Client: The target is an HPr-rel-A system PqqD family peptide chaperone from an unclassified Sphingobium: MTVPTRYRAAPATDLIVRALDDITLIYHRPSSQTHMVASPVPEILDALRTTPLTAPLPEREGPGVGSERSEPPAHATQTPAQILTTLSTHFDLGDPATARPVIAAHLEEMVALGLIHRA

The starting nanobody, numbered sequentially along its chain, is: QVQLVESGGGLVQPGRSLRLSCAASGYNVGTGYPAWYRQAPGKQRELVASIPSDFMKRYADSVKGRFTISRDNGKNTVYLQMNSLKPEDTAVYYCNVRRGAYWGQGTQVTVSS

Consultant: All structures and binding effects here are computational predictions, with no experimental measurements behind them.

Client: Characterise the first trial, which changes the binder's phenylalanine 55 to asparagine and arginine 99 to glutamine.

Consultant: Predicted binding is greatly impaired, with no reliable pose. In CDR2, Phe55 rests on the target's Pro40, Leu93, Ala99, Val102 and Ile103, a hydrophobic patch that probably suits asparagine poorly. In CDR3, the binder's Arg99 hydrogen-bonds to the backbone of target Asp21, so either change could be responsible. The starting design remains the reference.

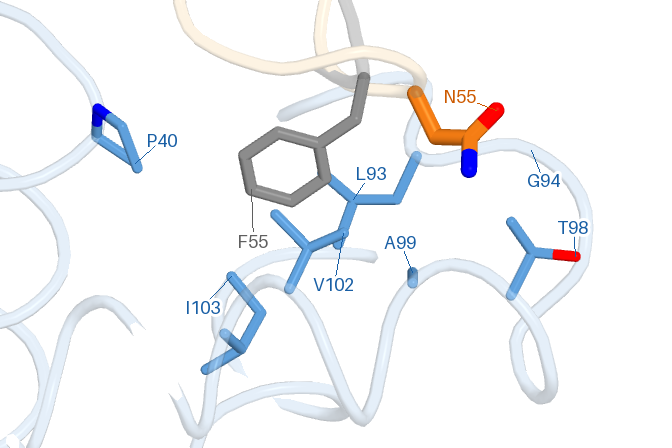
Phenylalanine 55 to asparagine near target Pro40, Leu93, Val102 and Ile103, with the old side chain gray, the new one orange and target residues blue. Each close-up shows one of several predicted models, with close polar atoms joined by dashes; the discussion ignores those that don't recur across predictions.

Client: My colleague thinks glycine 32 to lysine with lysine 57 to histidine binds more poorly than the reference. Is that true?

Consultant: Yes, the prediction agrees, and the pose becomes uncertain. Gly32 in CDR1 only grazes target Asp22, and lysine may not fit there. Lys57 bonds to target Asp92 backbone to backbone, which histidine could also do, so the contacts leave the cause open.

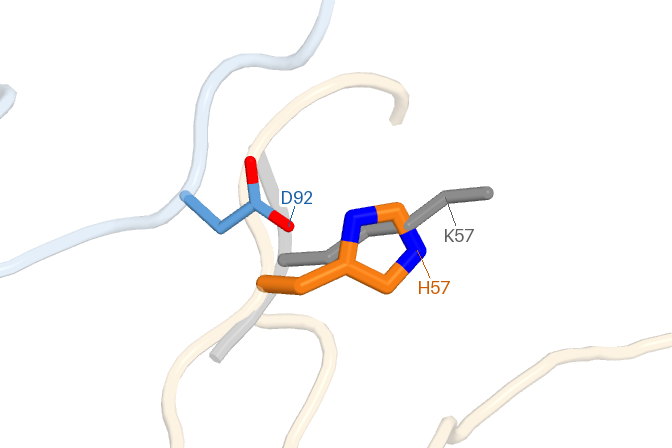
Lysine 57 to histidine beside target Asp92.

Client: Do tyrosine 27 to lysine, tyrosine 33 to glutamine and phenylalanine 55 to tryptophan represent an improvement?

Consultant: No, a predicted regression, without a dependable pose. Tyr27's hydrogen bond to target Asp22 and Tyr33's light contact with target Ser39 and Glu43 are both at stake. Tryptophan is hydrophobic but may be too bulky for Phe55's patch.

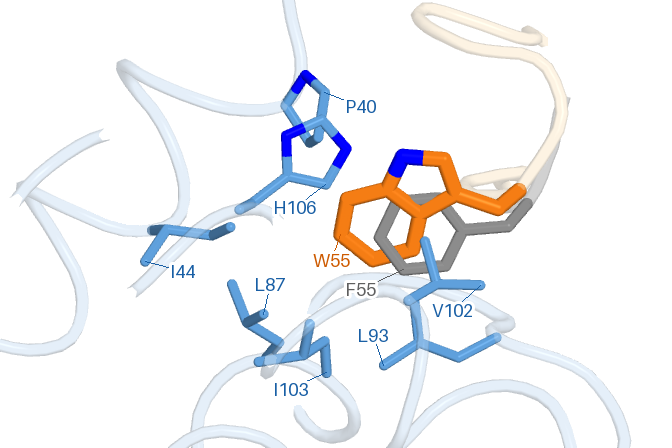
Phenylalanine 55 to tryptophan, laid onto the reference pose, near target Pro40, Leu93, Val102 and Ile103.

Client: Any penalty from serine 53 to aspartate with arginine 98 to serine?

Consultant: Yes, a predicted penalty, and the binder's placement is unclear. Serine cannot reproduce Arg98's salt bridge to target Asp21. Meanwhile, aspartate brings a negative charge to a position skimming target Ser39 and Pro40, on an already acidic surface. Either might contribute.

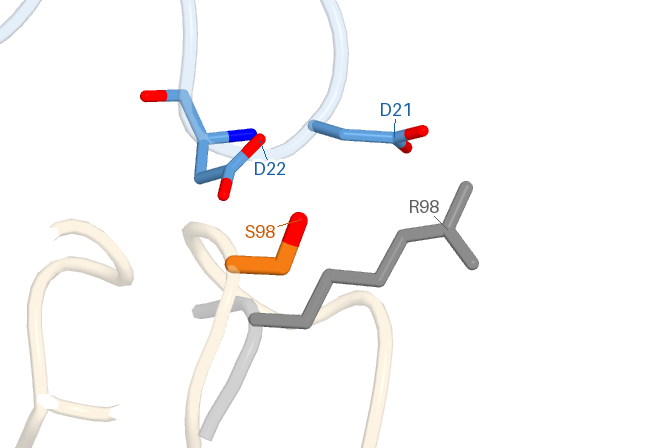
Arginine 98 to serine beside target Asp21 and Asp22.

Client: What is the outcome of tyrosine 33 to phenylalanine with methionine 56 to alanine?

Consultant: Severely impaired binding is predicted, and no convincing pose emerges. Met56 lies against the target's Pro40, Glu43, Phe91 and Leu93, and alanine would probably leave a gap. Position 33 also loses its hydroxyl, so the two effects are entangled.

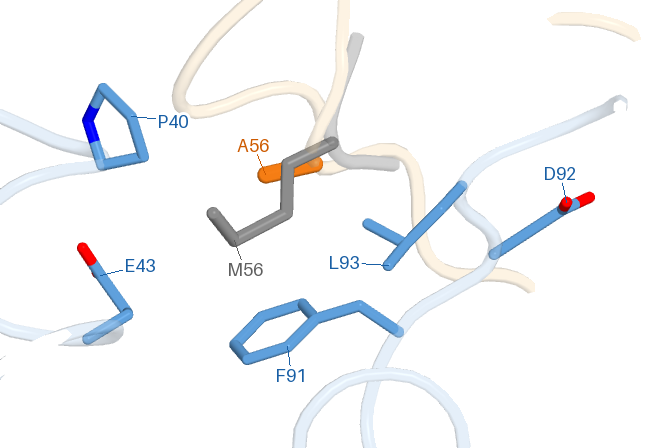
Methionine 56 to alanine, laid onto the reference pose, among target Pro40, Glu43, Phe91 and Leu93.

Client: Is my colleague right that threonine 31 to lysine with methionine 56 to tyrosine weakens binding?

Consultant: Yes, by a wide predicted margin, with no settled pose. Thr31 just brushes target Asp22, and lysine's complementary charge does not rescue the pair. A rigid ring may fit poorly where flexible methionine nestles between target Pro40 and Phe91.

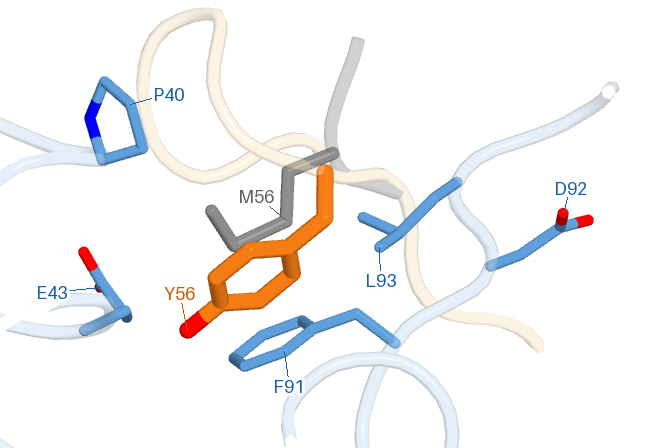
Methionine 56 to tyrosine, laid onto the reference pose, among target Pro40, Glu43, Phe91 and Leu93.

Client: Is glycine 32 to proline with arginine 98 to glycine an improvement?

Consultant: Yes, a predicted improvement, and this becomes the reference. Pro32 presses against target Asp22, which glycine hardly reached, as does the binder's Thr31. Tyr33 gains a hydrogen bond to target Glu43, and Pro52 a backbone hydrogen bond to target Ser39. The Arg98 salt bridge and Tyr27's hydrogen bond disappear. Proline may steady CDR1 while glycine lets CDR3 adjust, though neither is tested alone.

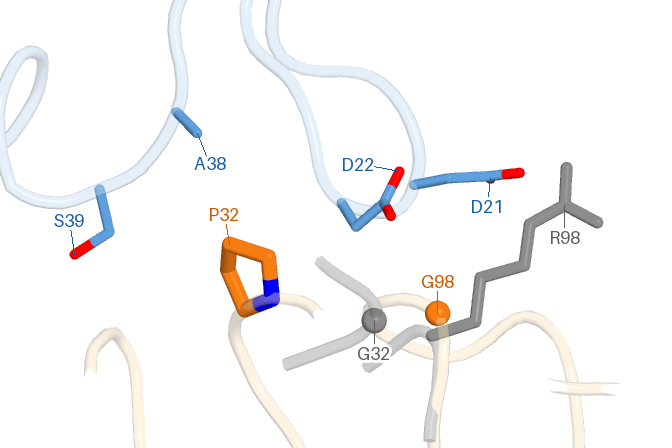
Arginine 98 to glycine and glycine 32 to proline near target Asp21, Asp22, Ala38 and Ser39.

Client: Is there a cost to tyrosine 27 to tryptophan, proline 32 to leucine and phenylalanine 55 to valine?

Consultant: Yes, a heavy predicted cost, and the pose is unreliable. Tyr27 now has little contact to lose. However, leucine gives up proline's rigidity beside target Asp22, and valine may be too short to cover Phe55's hydrophobic patch.

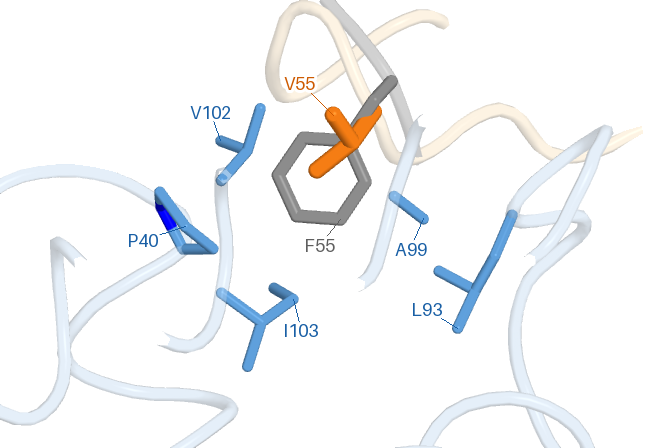
Phenylalanine 55 to valine near target Pro40, Leu93, Ala99, Val102 and Ile103.

Client: Characterise phenylalanine 55 to isoleucine with glycine 98 back to arginine.

Consultant: Predicted binding is much poorer. Ile55 keeps the target's Val102 and Ile103 but loses its Pro40, Leu93 and Ala99. Arg98 merely grazes target Asp22 and does not recover its salt bridge. Tyr33 gains a hydrogen bond to target Ser39, but Ser53 loses one, and Thr31 no longer rests on Asp22. Restoring a residue need not restore its old interaction.

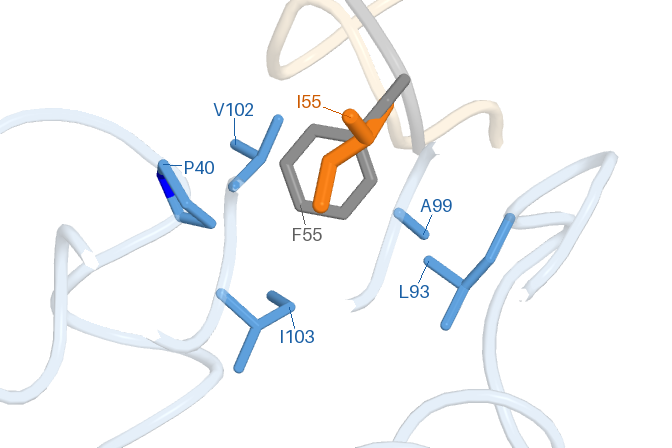
Phenylalanine 55 to isoleucine near target Pro40, Leu93, Ala99, Val102 and Ile103.

Client: My colleague expects weaker binding from threonine 31 to valine, tyrosine 33 to leucine and tyrosine 59 to arginine. Do you agree?

Consultant: Yes, it is predicted to be far weaker, with no trustworthy pose. Leucine cannot make Tyr33's hydrogen bond to target Glu43. Thr31 and Tyr59 lie against target Asp22 and Asp92 respectively, so all three changes touch established contacts.

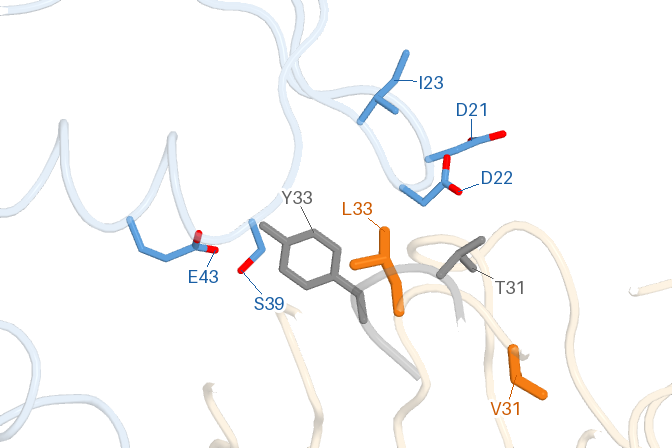
Tyrosine 33 to leucine and threonine 31 to valine, laid onto the reference pose, near target Asp22, Ser39 and Glu43.

Client: Do tyrosine 27 to tryptophan, proline 52 to phenylalanine and phenylalanine 55 to isoleucine improve binding?

Consultant: Yes, the prediction improves, and all three carry forward into the new reference. Trp27 lies on target Asp21 and Asp22. Phe52 loses proline's backbone hydrogen bond but spreads across target Ser39, Glu43 and Phe91, while Ile55 covers the target's Ala99, Val102 and Ile103. Tyr33's hydrogen bond moves from Glu43 to Ser39, and the binder's Arg99 gains one to target Thr24. Thr31's packing and Ser53's hydrogen bond are lost.

Both Trp27 and Ile55 appeared in earlier setbacks, so their company matters. Perhaps the new ring at 52 compensates for a smaller side chain at 55.

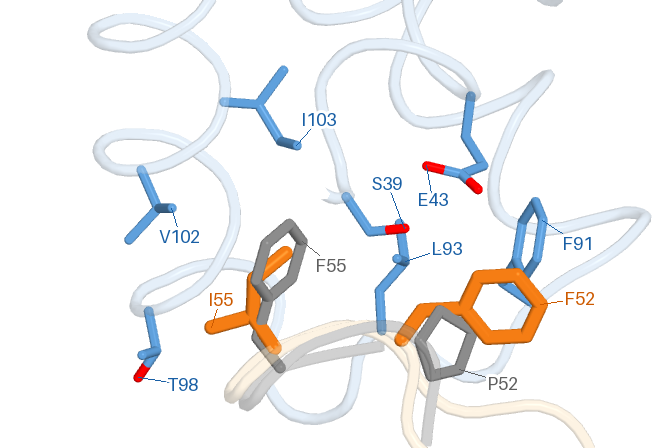
Phenylalanine 55 to isoleucine and proline 52 to phenylalanine near target Ser39, Glu43, Phe91, Val102 and Ile103.

Client: Any penalty from phenylalanine 52 to serine with tyrosine 102 to lysine?

Consultant: Yes, a large predicted one, leaving the pose in doubt. Serine is probably too small to replace the ring's contact with target Ser39, Glu43 and Phe91. The binder's Tyr102 scarcely meets target Asp21, though it could help support CDR3.

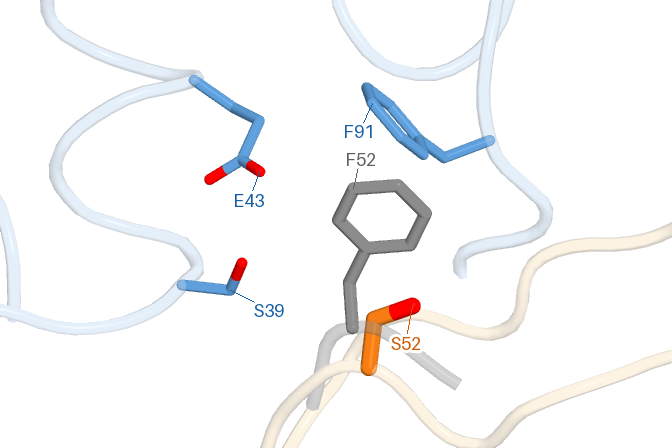
Phenylalanine 52 to serine near target Ser39, Glu43 and Phe91.

Client: How does isoleucine 55 to methionine with alanine 101 to leucine fare?

Consultant: Predicted binding drops sharply, without a credible pose. Methionine is hydrophobic too, but may fit the target's Ala99, Val102 and Ile103 less snugly than branched isoleucine. Alternatively, leucine may crowd CDR3 where Ala101 skims target Asp21.

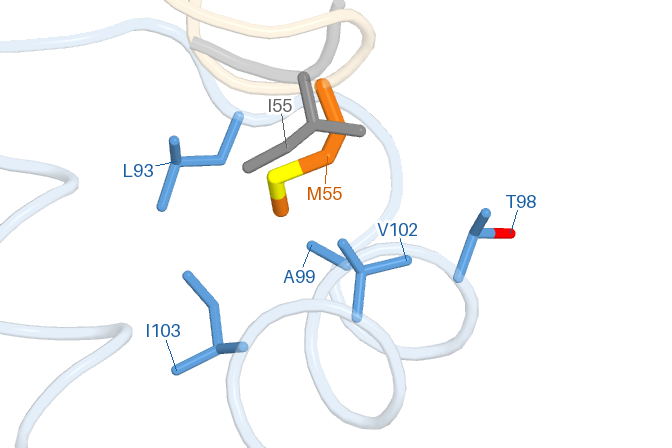
Isoleucine 55 to methionine near target Leu93, Ala99, Val102 and Ile103.

Client: My colleague suspects that serine 53 to valine, isoleucine 55 to leucine and alanine 101 to valine bind more poorly. Do they?

Consultant: Yes, far more poorly in the prediction, and no clear pose is found. Leucine shifts the branch point against the hydrophobic patch. The valines enlarge small residues bordering target Ser39, Pro40 and Asp21. Crowding is plausible, but the contacts do not establish it.

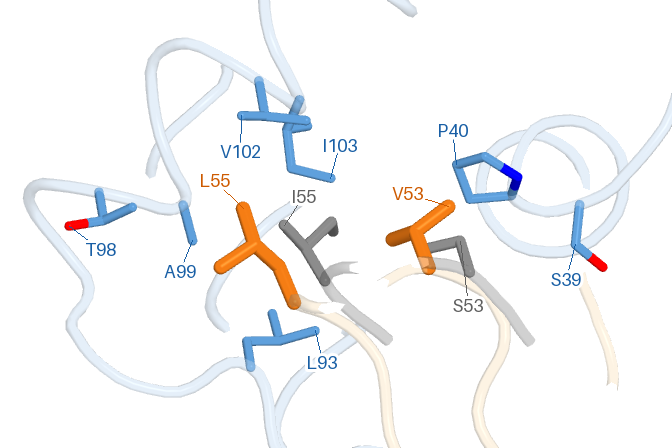
Isoleucine 55 to leucine and serine 53 to valine near target Ser39, Pro40, Val102 and Ile103.

Client: Are proline 32 to asparagine, serine 53 to glutamine and glycine 98 to phenylalanine an improvement?

Consultant: No, a major predicted regression, with an unresolved pose. Pro32 now sits against target Ala38, and asparagine would loosen its loop. Ser53 and Gly98 lightly touch target Ser39 and Asp21 respectively, and may have little room to grow.

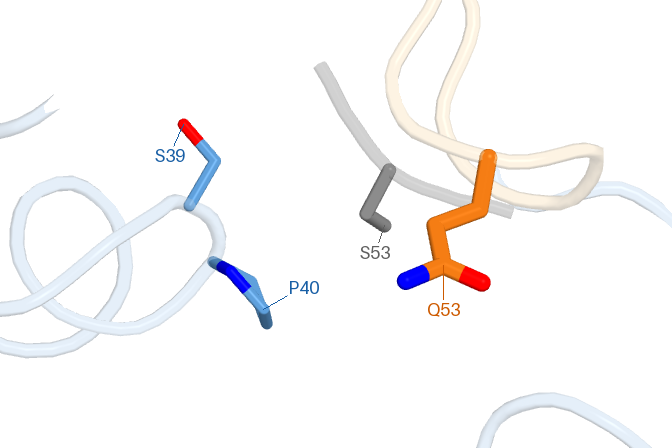
Serine 53 to glutamine, laid onto the reference pose, beside target Ser39 and Pro40.

Client: Does tyrosine 33 to tryptophan with phenylalanine 52 to methionine carry a penalty?

Consultant: Yes, a predicted penalty. Trp33 loses tyrosine's hydrogen bond to target Ser39 and its packing on Asp22. Met52 keeps target Glu43 and Phe91 but not Ser39. Trp27 also leaves Asp22, and the binder's Arg99 trades target Thr24 for the Asp21 backbone. A looser hold around Ser39 may explain the decline.

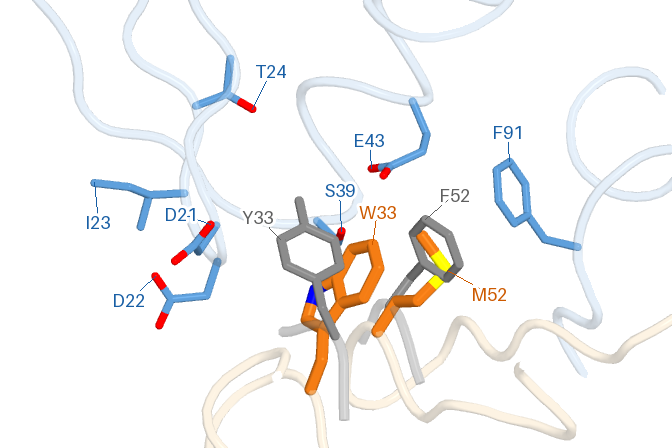
Phenylalanine 52 to methionine and tyrosine 33 to tryptophan near target Asp22, Ser39, Glu43 and Phe91.

Client: Characterise tryptophan 27 to arginine with lysine 57 to arginine.

Consultant: Predicted binding improves, making this the reference. Arg27 gives up tryptophan's contacts and forms no lasting ones, while Arg57 keeps the backbone hydrogen bond to target Asp92. The gains lie elsewhere: Pro32 rests on target Asp22 again, and Tyr33 adds packing on target Ser39 and a hydrogen bond to its backbone, although Phe52 leaves Glu43. Extra positive charge may suit this acidic surface, but the changed residues' own contacts do not explain the result.

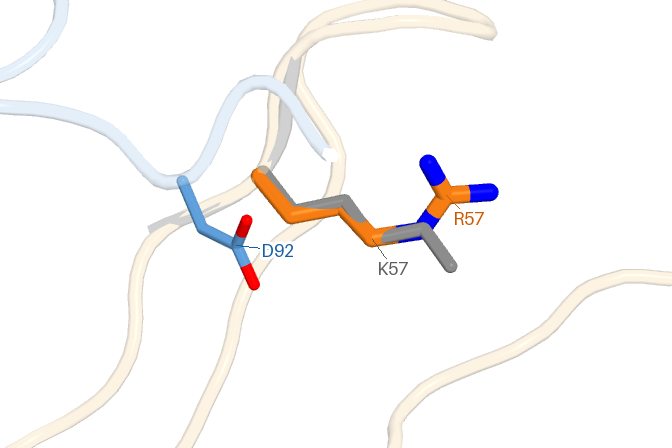
Lysine 57 to arginine beside target Asp92.

Client: My colleague thinks tyrosine 33 to valine with arginine 57 to threonine binds less well. Is that so?

Consultant: Yes, much less well, as predicted. Val33 hardly reaches target Ser39, losing tyrosine's hydrogen bonds there and its packing on Asp22. Thr57 keeps the backbone link to target Asp92 and adds a hydrogen bond, which points to position 33 as the likelier cause. The binder's Arg99 swaps target Leu20 and Thr24 for Ser39, Ser53 shifts from Ser39 to Pro40, and Phe52 regains Glu43.

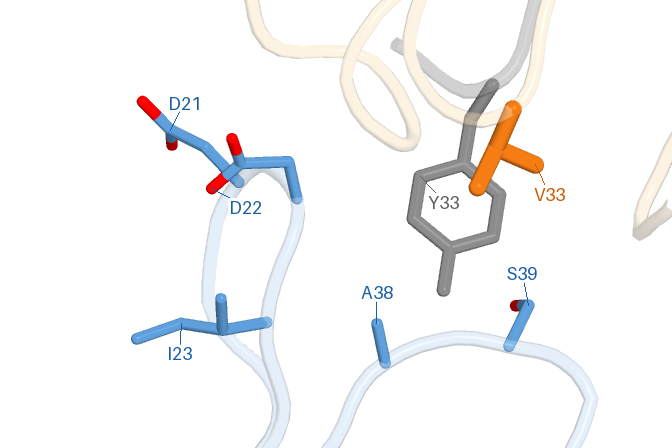
Tyrosine 33 to valine near target Asp22, Ala38 and Ser39.

Client: Does serine 53 to glutamine with methionine 56 to phenylalanine improve on the reference?

Consultant: No, a steep predicted regression, with no firm pose. Ser53 now sits against target Ser39, where glutamine may be too long. Phenylalanine may lack the flexibility to follow Met56's path along target Pro40, Glu43, Phe91 and Leu93.

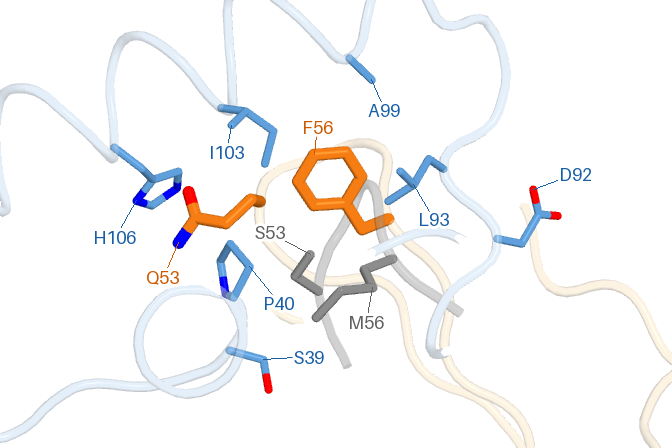
Methionine 56 to phenylalanine and serine 53 to glutamine near target Ser39, Pro40 and Leu93.

Client: Which design is best overall?

Consultant: The one carrying Arg27, Pro32, Phe52, Ile55, Arg57 and Gly98. It is predicted to bind far better than the start, with a confidently modelled interface. Its sequence is: QVQLVESGGGLVQPGRSLRLSCAASGRNVGTPYPAWYRQAPGKQRELVASIFSDIMRRYADSVKGRFTISRDNGKNTVYLQMNSLKPEDTAVYYCNVGRGAYWGQGTQVTVSS

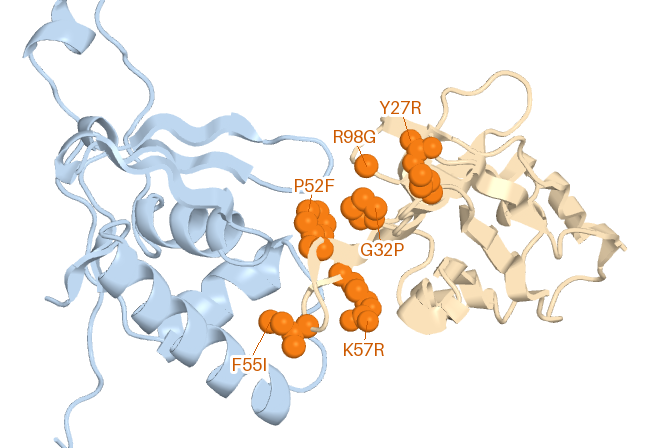
The final complex, with the target pale blue, the binder pale orange and side chains that differ from the start as orange spheres.

Client: What does this target want from a binder?

Consultant: The predictions favor hydrophobic side chains in CDR2: Phe52 on target Phe91, Ile55 on target Val102 and Ile103, and flexible Met56 among target Pro40, Glu43, Phe91 and Leu93. Beside them, the binder's Arg57 supplies a backbone hydrogen bond to target Asp92, while Tyr59 rests on Asp92 and Arg58 on Phe91.

In CDR1, they favor rigid Pro32 against target Asp22, and Tyr33, which both packs and hydrogen-bonds at target Ser39. In CDR3, the binder's Arg99 reaches target Thr24 and the Leu20 backbone, while the original salt bridge from position 98 appears dispensable.

They disfavor replacing Tyr33 or Met56, enlarging Ser53, Gly98 or Ala101, and assuming that any hydrophobic residue will serve at 55. Since every trial combines changes, these preferences are inferences that may depend on the neighboring residues.